Swapping side chains on a minibinder for a DUF2171 protein

The target was a DUF2171 domain-containing protein from Myxococcia.

Target sequence: MQAMIEKATIGDHVFLEDGGEEIGAVRQIQRTELVIYVEGAGDFTIPHDAVRAVHYGKVVLDANKLEPRVLSAAQAAHANEINENAPDRPETD

Starting minibinder: SREERLERLIEFVEERLRRHPEYAEIIIRFLRRDVPRVGRVSLDRILEELDRLLRELIELIERTPDPDEIFPALIDTLIKARRFFRRVSQ

Predicted complex (target, then binder):
Amino acid sequence: MQAMIEKATIGDHVFLEDGGEEIGAVRQIQRTELVIYVEGAGDFTIPHDAVRAVHYGKVVLDANKLEPRVLSAAQAAHANEINENAPDRPETD
Amino acid sequence: SREERLERLIEFVEERLRRHPEYAEIIIRFLRRDVPRVGRVSLDRILEELDRLLRELIELIERTPDPDEIFPALIDTLIKARRFFRRVSQ
């Protein structure tokens, strides 16, 4: 667990599950905790043992070890259509 | 070549964000790790869209003094870019 955290760096992509959608990124790496930014929801502090895997610039979380509040924010962040009046890509004008 | 286009984009980011190496590093890691994973057929289209997205992001970084505003905008942009890659690569 802690050895995997040593492989993480600020800006690494954060996923709720392998092959899933990115929910945010690593904001800070602390001694016993990880601060993640979640899209549309802001920063959350989670324990290192909530990290299931760190590989190749990606951090995969263990949803079973997240507080319900954090898990709900991650799911709501993807369901939140902040740009619902825009296409999935930026306008090209 | 396509690889040369990606390298020129990386150099562009390095030059434009010379005063912000921490953000440049995050963007460049994204370009080096995520872009080569897309299919070769889609790469030219992806590089054109990345050029537009990165120009907008760089302007935001240059005009925004508060780092607490920059990091969310940076990450949100990269998330949107990855979603675009997945759609184009299907």
């Amino acid at each position: 667990m802690q050895a995997m955290i040593e492989k993480a760096t600020i800006g690494d992509h954060v996923f709720l599950e392998d092959g899933g959608e990115e929910i945010g990124a690593v904001r800070q790496i602390q001694r016993t905790e990880l601060v993640i930014y979640v899209e549309g929801a802001g920063d959350f502090t989670i324990p290192h043992d909530a990290v299931r895997a760190v590989h190749y610039g990606k951090v995969v979380l263990d949803a079973n070890k997240l507080e319900p509040r954090v898990l709900s924010a991650a799911q709501a962040a993807h369901a939140n259509e902040i740009n619902e009046n825009a296409p999935d890509r930026p306008e090209t004008d | 070549s396509r690889e040369e286009r990606l390298e020129r984009l990386i150099e562009f980011v390095e030059e434009r964000l010379r005063r912000h190496p921490e953000y440049a590093e995050i963007i460049i890691r994204f370009l080096r790790r995520d872009v080569p994973r897309v299919g070769r057929v889609s790469l030219d289209r992806i590089l054109e869209e990345l050029d537009r997205l990165l120009r907008e992001l760089i302007e935001l970084i240059e005009r925004t003094p508060d780092p607490d505003e920059i990091f969310p905008a940076l990450i949100d942009t990269l998330i949107k870019a990855r979603r675009f890659f997945r759609r184009v690569s299907q």

All structures and binding outcomes here were computed, and none was checked by experiment.

The first variant swapped binder Arg33 to Leu and Arg37 to Gln in helix 2, where both arginines lay against target Tyr56. With these in place, the binder was predicted to underperform the template, meaning the best design so far. No reliable pose emerged, but the shorter side chains may have reached Tyr56 less well.

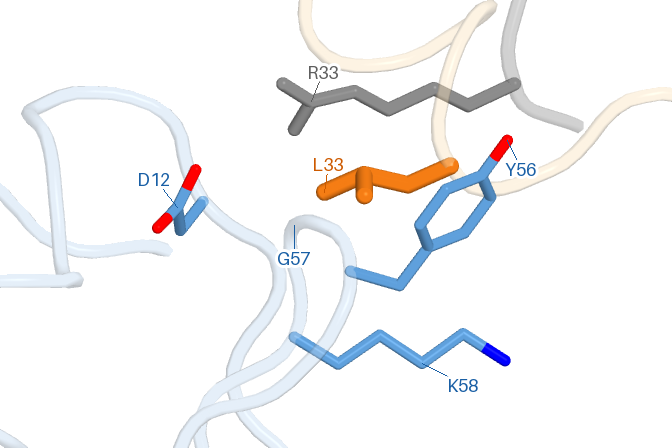
Arg33 to Leu overlaid on the template's pose, with the old side chain gray, the new one orange, and target Asp12, Tyr56, Gly57 and Lys58 blue. In every panel, a dashed line is a polar contact in that particular model; the discussion ignores those that don't recur across predictions.

Next came Ile26 to Tyr, Arg33 to Asp and Phe71 to Glu. Ile26 had touched target Gly11, and Arg33 target Tyr56, while Phe71 in helix 4 met target Ile10, Arg27 and Tyr37. With these swaps, predicted binding weakened sharply. The pose was uncertain, though a carboxylate would plausibly suit the ring's largely nonpolar seat poorly.

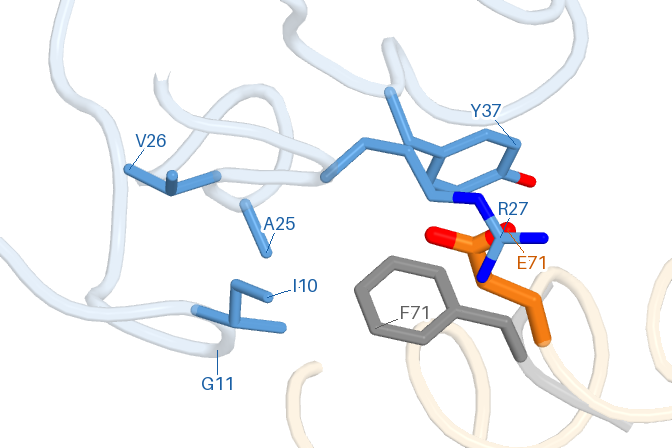
Phe71 to Glu, overlaid near target Ile10, Arg27 and Tyr37.

Glu49 to Gln, away from the interface, accompanied Ile79 to Val and Arg82 to Glu in helix 4. Ile79 had rested on target Glu22 and Glu39, while Arg82 touched target His13 and salt-bridged Glu22. In predicted binding, this variant was far inferior to the template. It found no dependable placement, perhaps partly because target Glu22 repelled the new acid.

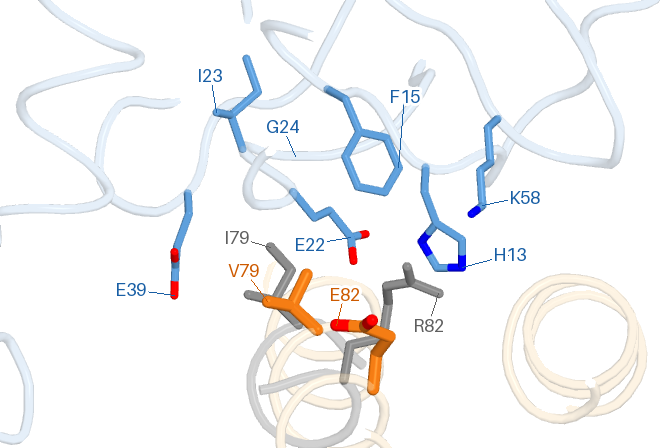
Ile79 to Val and Arg82 to Glu, overlaid near target His13, Glu22 and Glu39.

Another variant combined Ile26 to Phe, Asp34 to Asn and Arg82 to Leu. The old residues had respectively touched target Gly11, grazed His13, and engaged His13 and Glu22. The swaps rendered the binder much less potent in the prediction. Without a trustworthy pose, the cause stayed unclear.

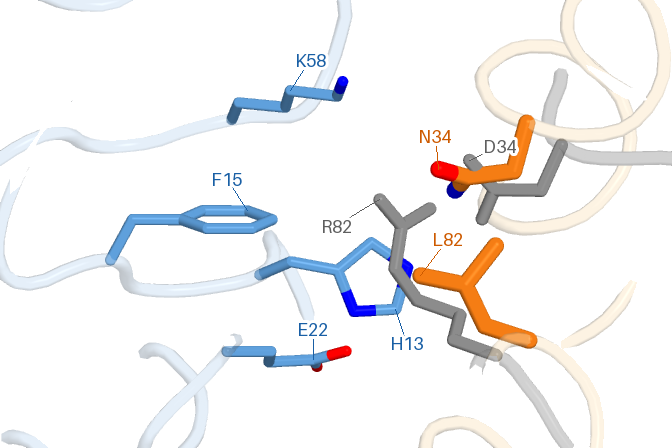
Arg82 to Leu and Asp34 to Asn, overlaid near target His13 and Glu22.

Glu25 to Asp and Glu48 to Asp changed residues without steady target contacts, while Arg82 to Met replaced the partner of target His13 and Glu22. Together they left the binder's predicted hold tighter, and this variant became the template. Met82 lay against target Glu22, which gained a salt bridge from binder Arg86. Binder Arg29 settled against target Thr9, which Asp25 also brushed. Flexible methionine may have supplied packing while Arg86 took over the charge pairing, though no swap was tested alone.

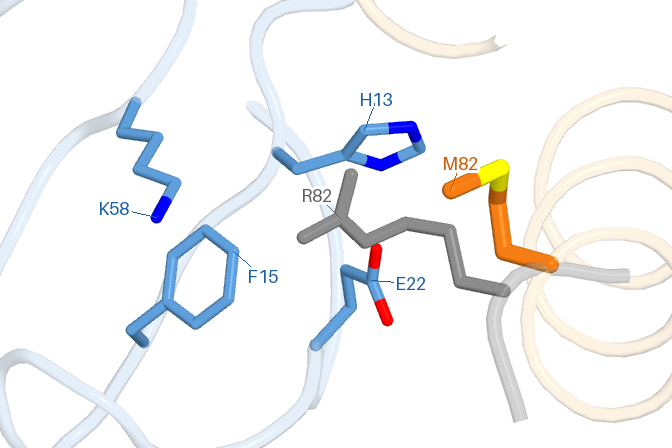
Arg82 to Met, with target His13, Phe15, Glu22 and Lys58.

On this template, Asp34 hydrogen-bonded to target His13, Met82 touched target Glu22, and Arg87 skimmed target Glu84 and Asn85. With Asp34 to Lys, Met82 to Glu and Arg87 to Asn in place, the binder was predicted to underperform badly. Lys34 and Asn87 made no lasting contacts, and binder Phe71 lost target Ile10. Glu82 sat near target Glu22, suggesting that repulsion contributed.

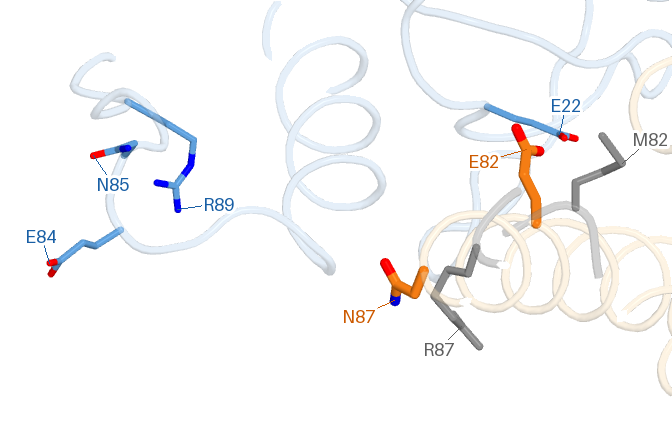
Arg87 to Asn and Met82 to Glu, with target Glu22, Glu84 and Asn85.

Phe71 to Leu removed the ring beside target Ile10, Arg27 and Tyr37, and Met82 to Arg restored the original neighbor of target Glu22. With this pair, computed binding weakened greatly, and no clear pose formed. Since the starting design had docked with Arg82, the missing ring was the likelier cause.

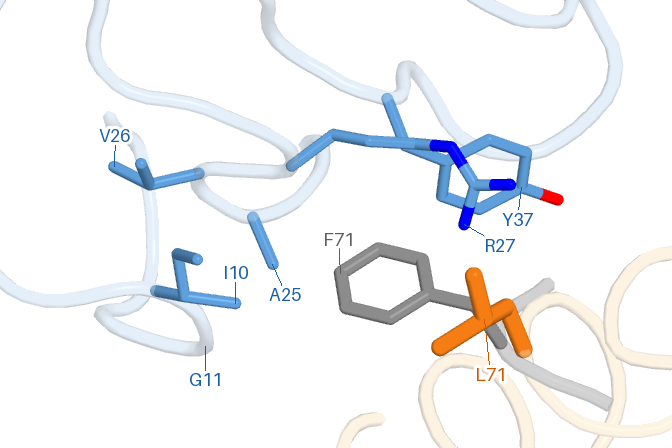
Phe71 to Leu, overlaid near target Ile10, Arg27 and Tyr37.

Arg29 to Ile was paired with Phe71 to Asp, which replaced the same ring. Arg29 had touched target Thr9, hydrogen-bonded to the Ile10 backbone and salt-bridged Asp12. For binding the target, the pair was expected to be far inferior. Placement was unresolved, but an isoleucine side chain cannot make those polar bonds, and aspartate offers little packing surface.

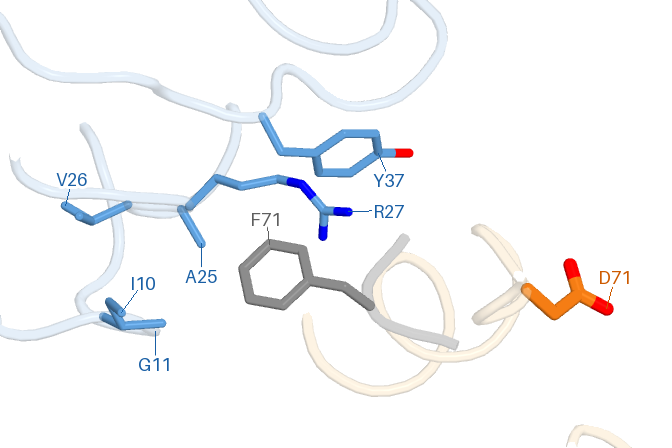
Phe71 to Asp, overlaid near target Ile10, Arg27 and Tyr37.

Arg37 to Asn, Phe71 to Ile and Met82 to Gln altered contacts with target Lys58, the patch around Tyr37, and Glu22, respectively. They rendered the modelled binder far less potent, with no convincing pose. Branched isoleucine may have been a poor substitute for a flat ring.

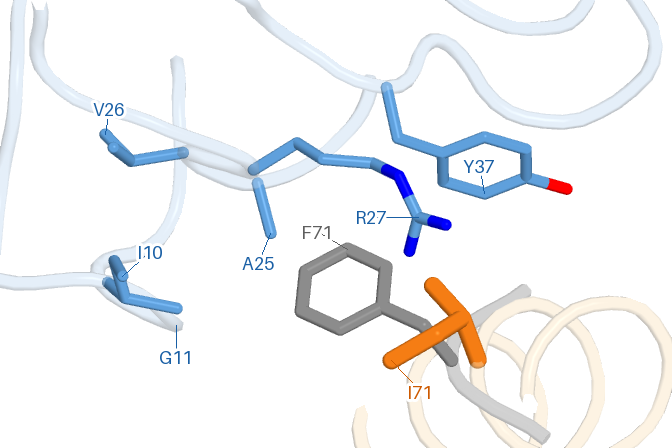
Phe71 to Ile, overlaid near target Ile10, Arg27 and Tyr37.

Ile26 to Phe changed a residue lying on target Ile10 and Gly11, and Arg87 to Lys one that grazed target Glu84 and Asn85. They left the predicted hold much looser and the pose undefined. Every aromatic tried at binder position 26 had accompanied a large loss, suggesting limited room against the target backbone.

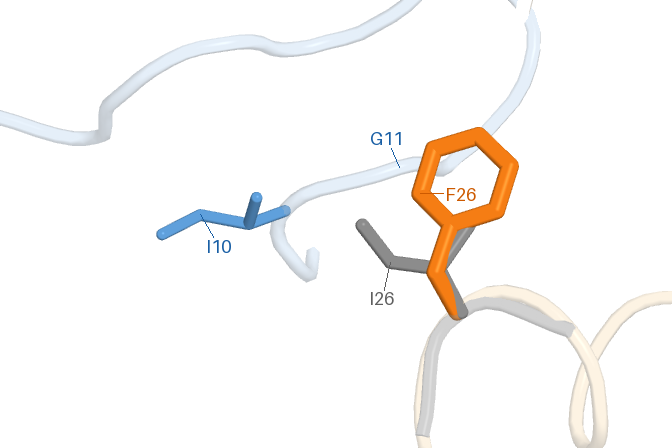
Ile26 to Phe, overlaid near target Ile10 and Gly11.

Arg37 to Ile, beside target Lys58, came with Phe71 to Tyr, among target Ile10, Arg27 and Tyr37. With both in place, the binder fell far short of the template in the prediction and lacked a reliable pose. Even an added hydroxyl may have been hard to accommodate, although Ile37 could share the blame.

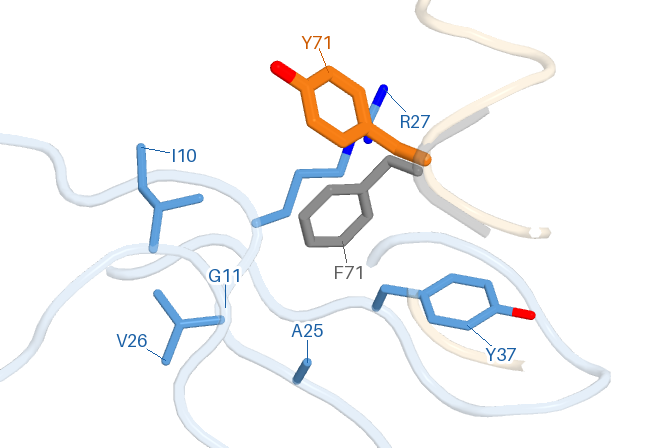
Phe71 to Tyr, overlaid near target Ile10, Arg27 and Tyr37.

At the end of helix 4 came Arg83 to Lys, Arg86 to Asn and Arg87 to His. Arg83 had salt-bridged target Glu39 and Glu81, Arg86 had paired with target Glu21 and Glu22, and Arg87 had brushed target Glu84 and Asn85. With these swaps, predicted binding weakened. Lys83 kept Glu81 but lost Glu39, and Asn86 and His87 made no steady contact. The lost charge pairing probably outweighed new packing between binder Asp34 and target His13.

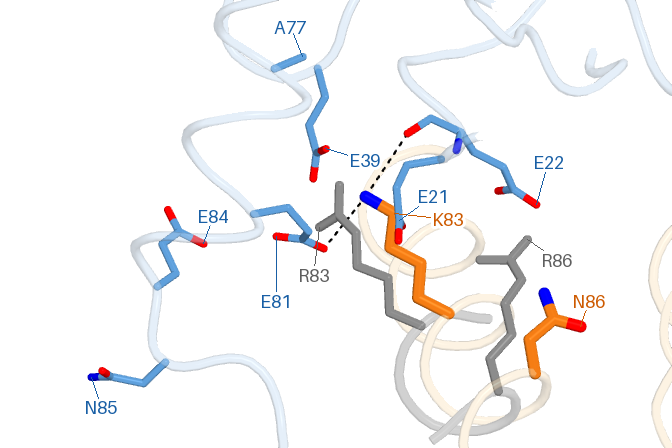
Arg83 to Lys and Arg86 to Asn, with target Glu21, Glu22, Glu39 and Glu81.

Leu60 to Phe lay off the interface in helix 3, while Leu78 to Glu changed a helix 4 residue that scarcely reached target His13. In predicted binding, the variant was superior, and it became the template. Glu78 hydrogen-bonded to His13, binder Phe30 packed against that histidine, and Phe71 gained target Val26. Binder Asp34 lost its bond to His13, and Arg29 its bridge to target Asp12. Glutamate may have been a better-placed partner for the histidine, though Phe60 could have helped indirectly.

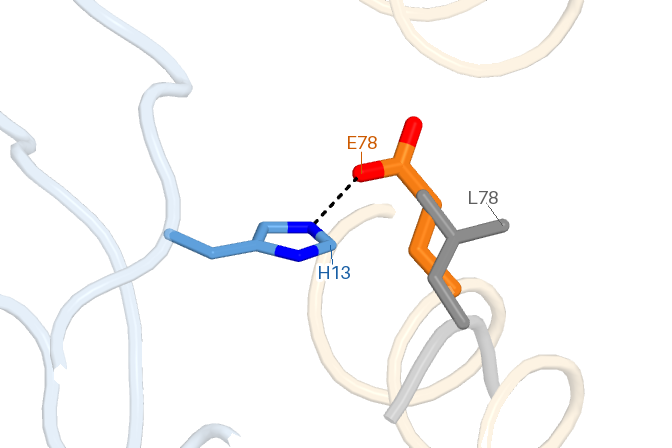
Leu78 to Glu, with target His13.

Phe71 to Leu, Pro72 to Gly and Ile79 to Phe followed. Phe71 had covered a broad target patch including Val26 and Tyr37, Pro72 had also touched Tyr37, and Ile79 had met target Glu22 and Glu39. The swaps rendered the binder far less potent in the calculation. No firm pose emerged; lost packing, a floppier helix and crowding were all plausible.

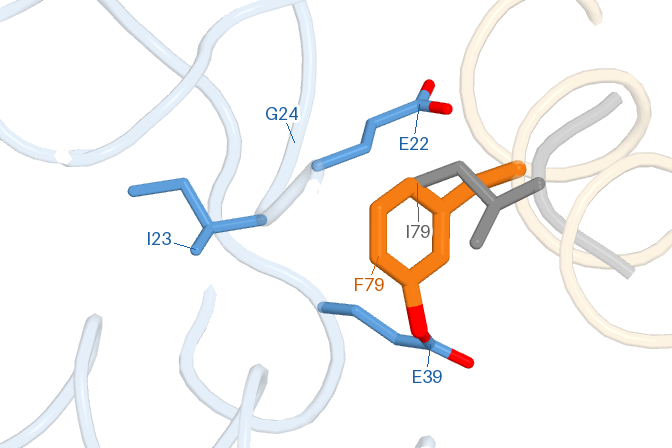
Ile79 to Phe, with target Glu22, Ile23, Gly24 and Glu39.

Arg33 to Tyr, Phe71 to Ala and Asp76 to Ser respectively altered a glancing contact with target Tyr56 and Gly57, the ring's broad footprint, and a hydrogen bond to target Tyr37. They left the computed hold far looser. The binder could not be placed reliably, perhaps because alanine and serine were too small to engage Tyr37.

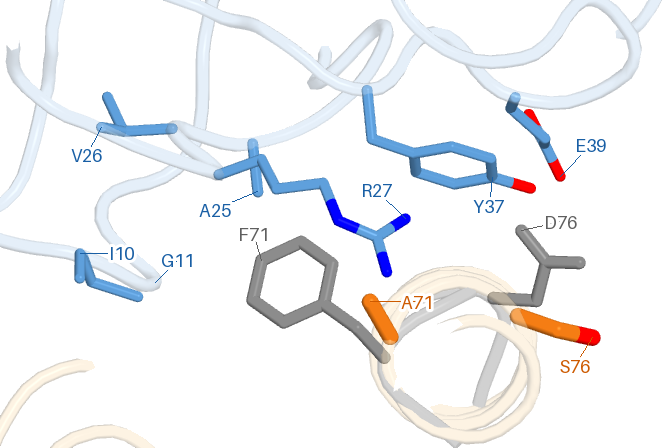
Phe71 to Ala and Asp76 to Ser, overlaid near target Ile10, Arg27, Tyr37 and Glu39.

Ile79 to Thr, Arg83 to Lys and Arg86 to Pro changed packing against target Glu22 and Glu39 and salt bridges to target Glu39, Glu21 and Glu22. With these in place, the binder was expected to underperform severely, and its pose was unsettled. Proline removed a charge and may have disrupted the helix, while threonine offered less nonpolar surface.

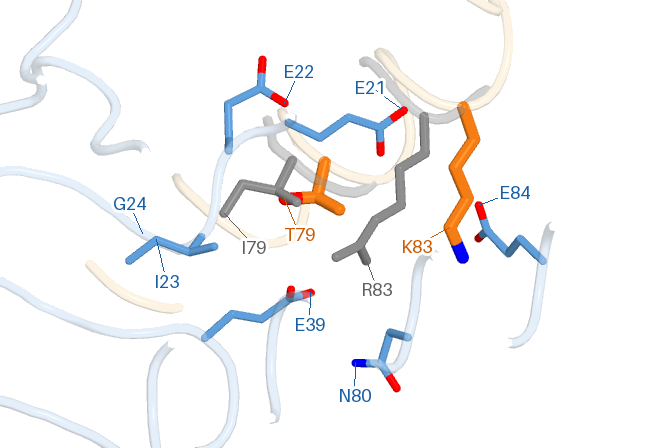
Ile79 to Thr and Arg83 to Lys, overlaid near target Glu21, Glu22 and Glu39.

Asp34 to Asn, Glu62 to Gln and Lys80 to Arg changed residues with no steady target contact, apart from Asp34 grazing target His13. With these swaps, predicted binding improved, and all were kept. None of the new side chains steadily touched the target, and binder Phe71 lost target Gly11, so the contacts did not explain the gain.

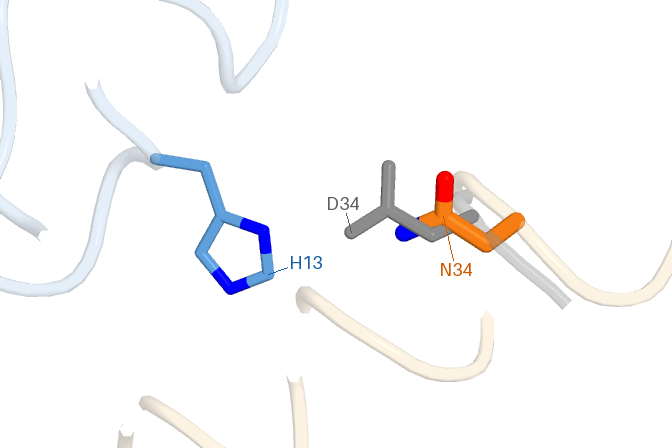
Asp34 to Asn, with target His13.

That variant was the best overall, with a confidently modelled interface and far better predicted binding than the start. It carried Asp25, Asn34, Asp48, Phe60, Gln62, Glu78, Arg80 and Met82.

Final sequence: SREERLERLIEFVEERLRRHPEYADIIIRFLRRNVPRVGRVSLDRILDELDRLLRELIEFIQRTPDPDEIFPALIDTEIRAMRFFRRVSQ

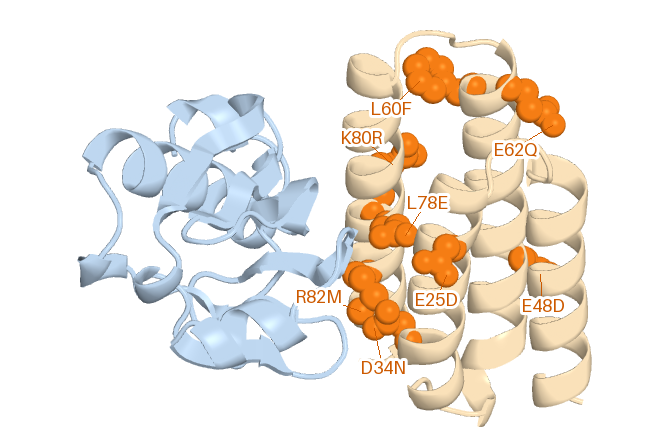
The final complex, with the target pale blue, the binder pale orange, and side chains that differ from the start as orange spheres.

The predictions favored an interface carried by binder helix 4. Phe71, Pro72 and Ile75 supplied nonpolar packing around target Tyr37, with Asp76 hydrogen-bonding to it and Asp68 pairing with target Arg27. Glu78 gave target His13 a hydrogen-bond partner. The target's acidic patch around Glu22 and Glu39 suited uncharged packing from Ile79 and Met82, backed by long, positive Arg83 and Arg86. From helix 2, Ile26, Arg29, Phe30 and Arg33 covered the target's Thr9 to His13 stretch and Tyr56.

Because swaps always came in groups, the warnings remained inferences. The predictions disfavored every replacement tried for binder Phe71 or Ile79, aromatics at 26, glutamate at 82, and giving up the arginines that faced the target's glutamates or the area around its Tyr56.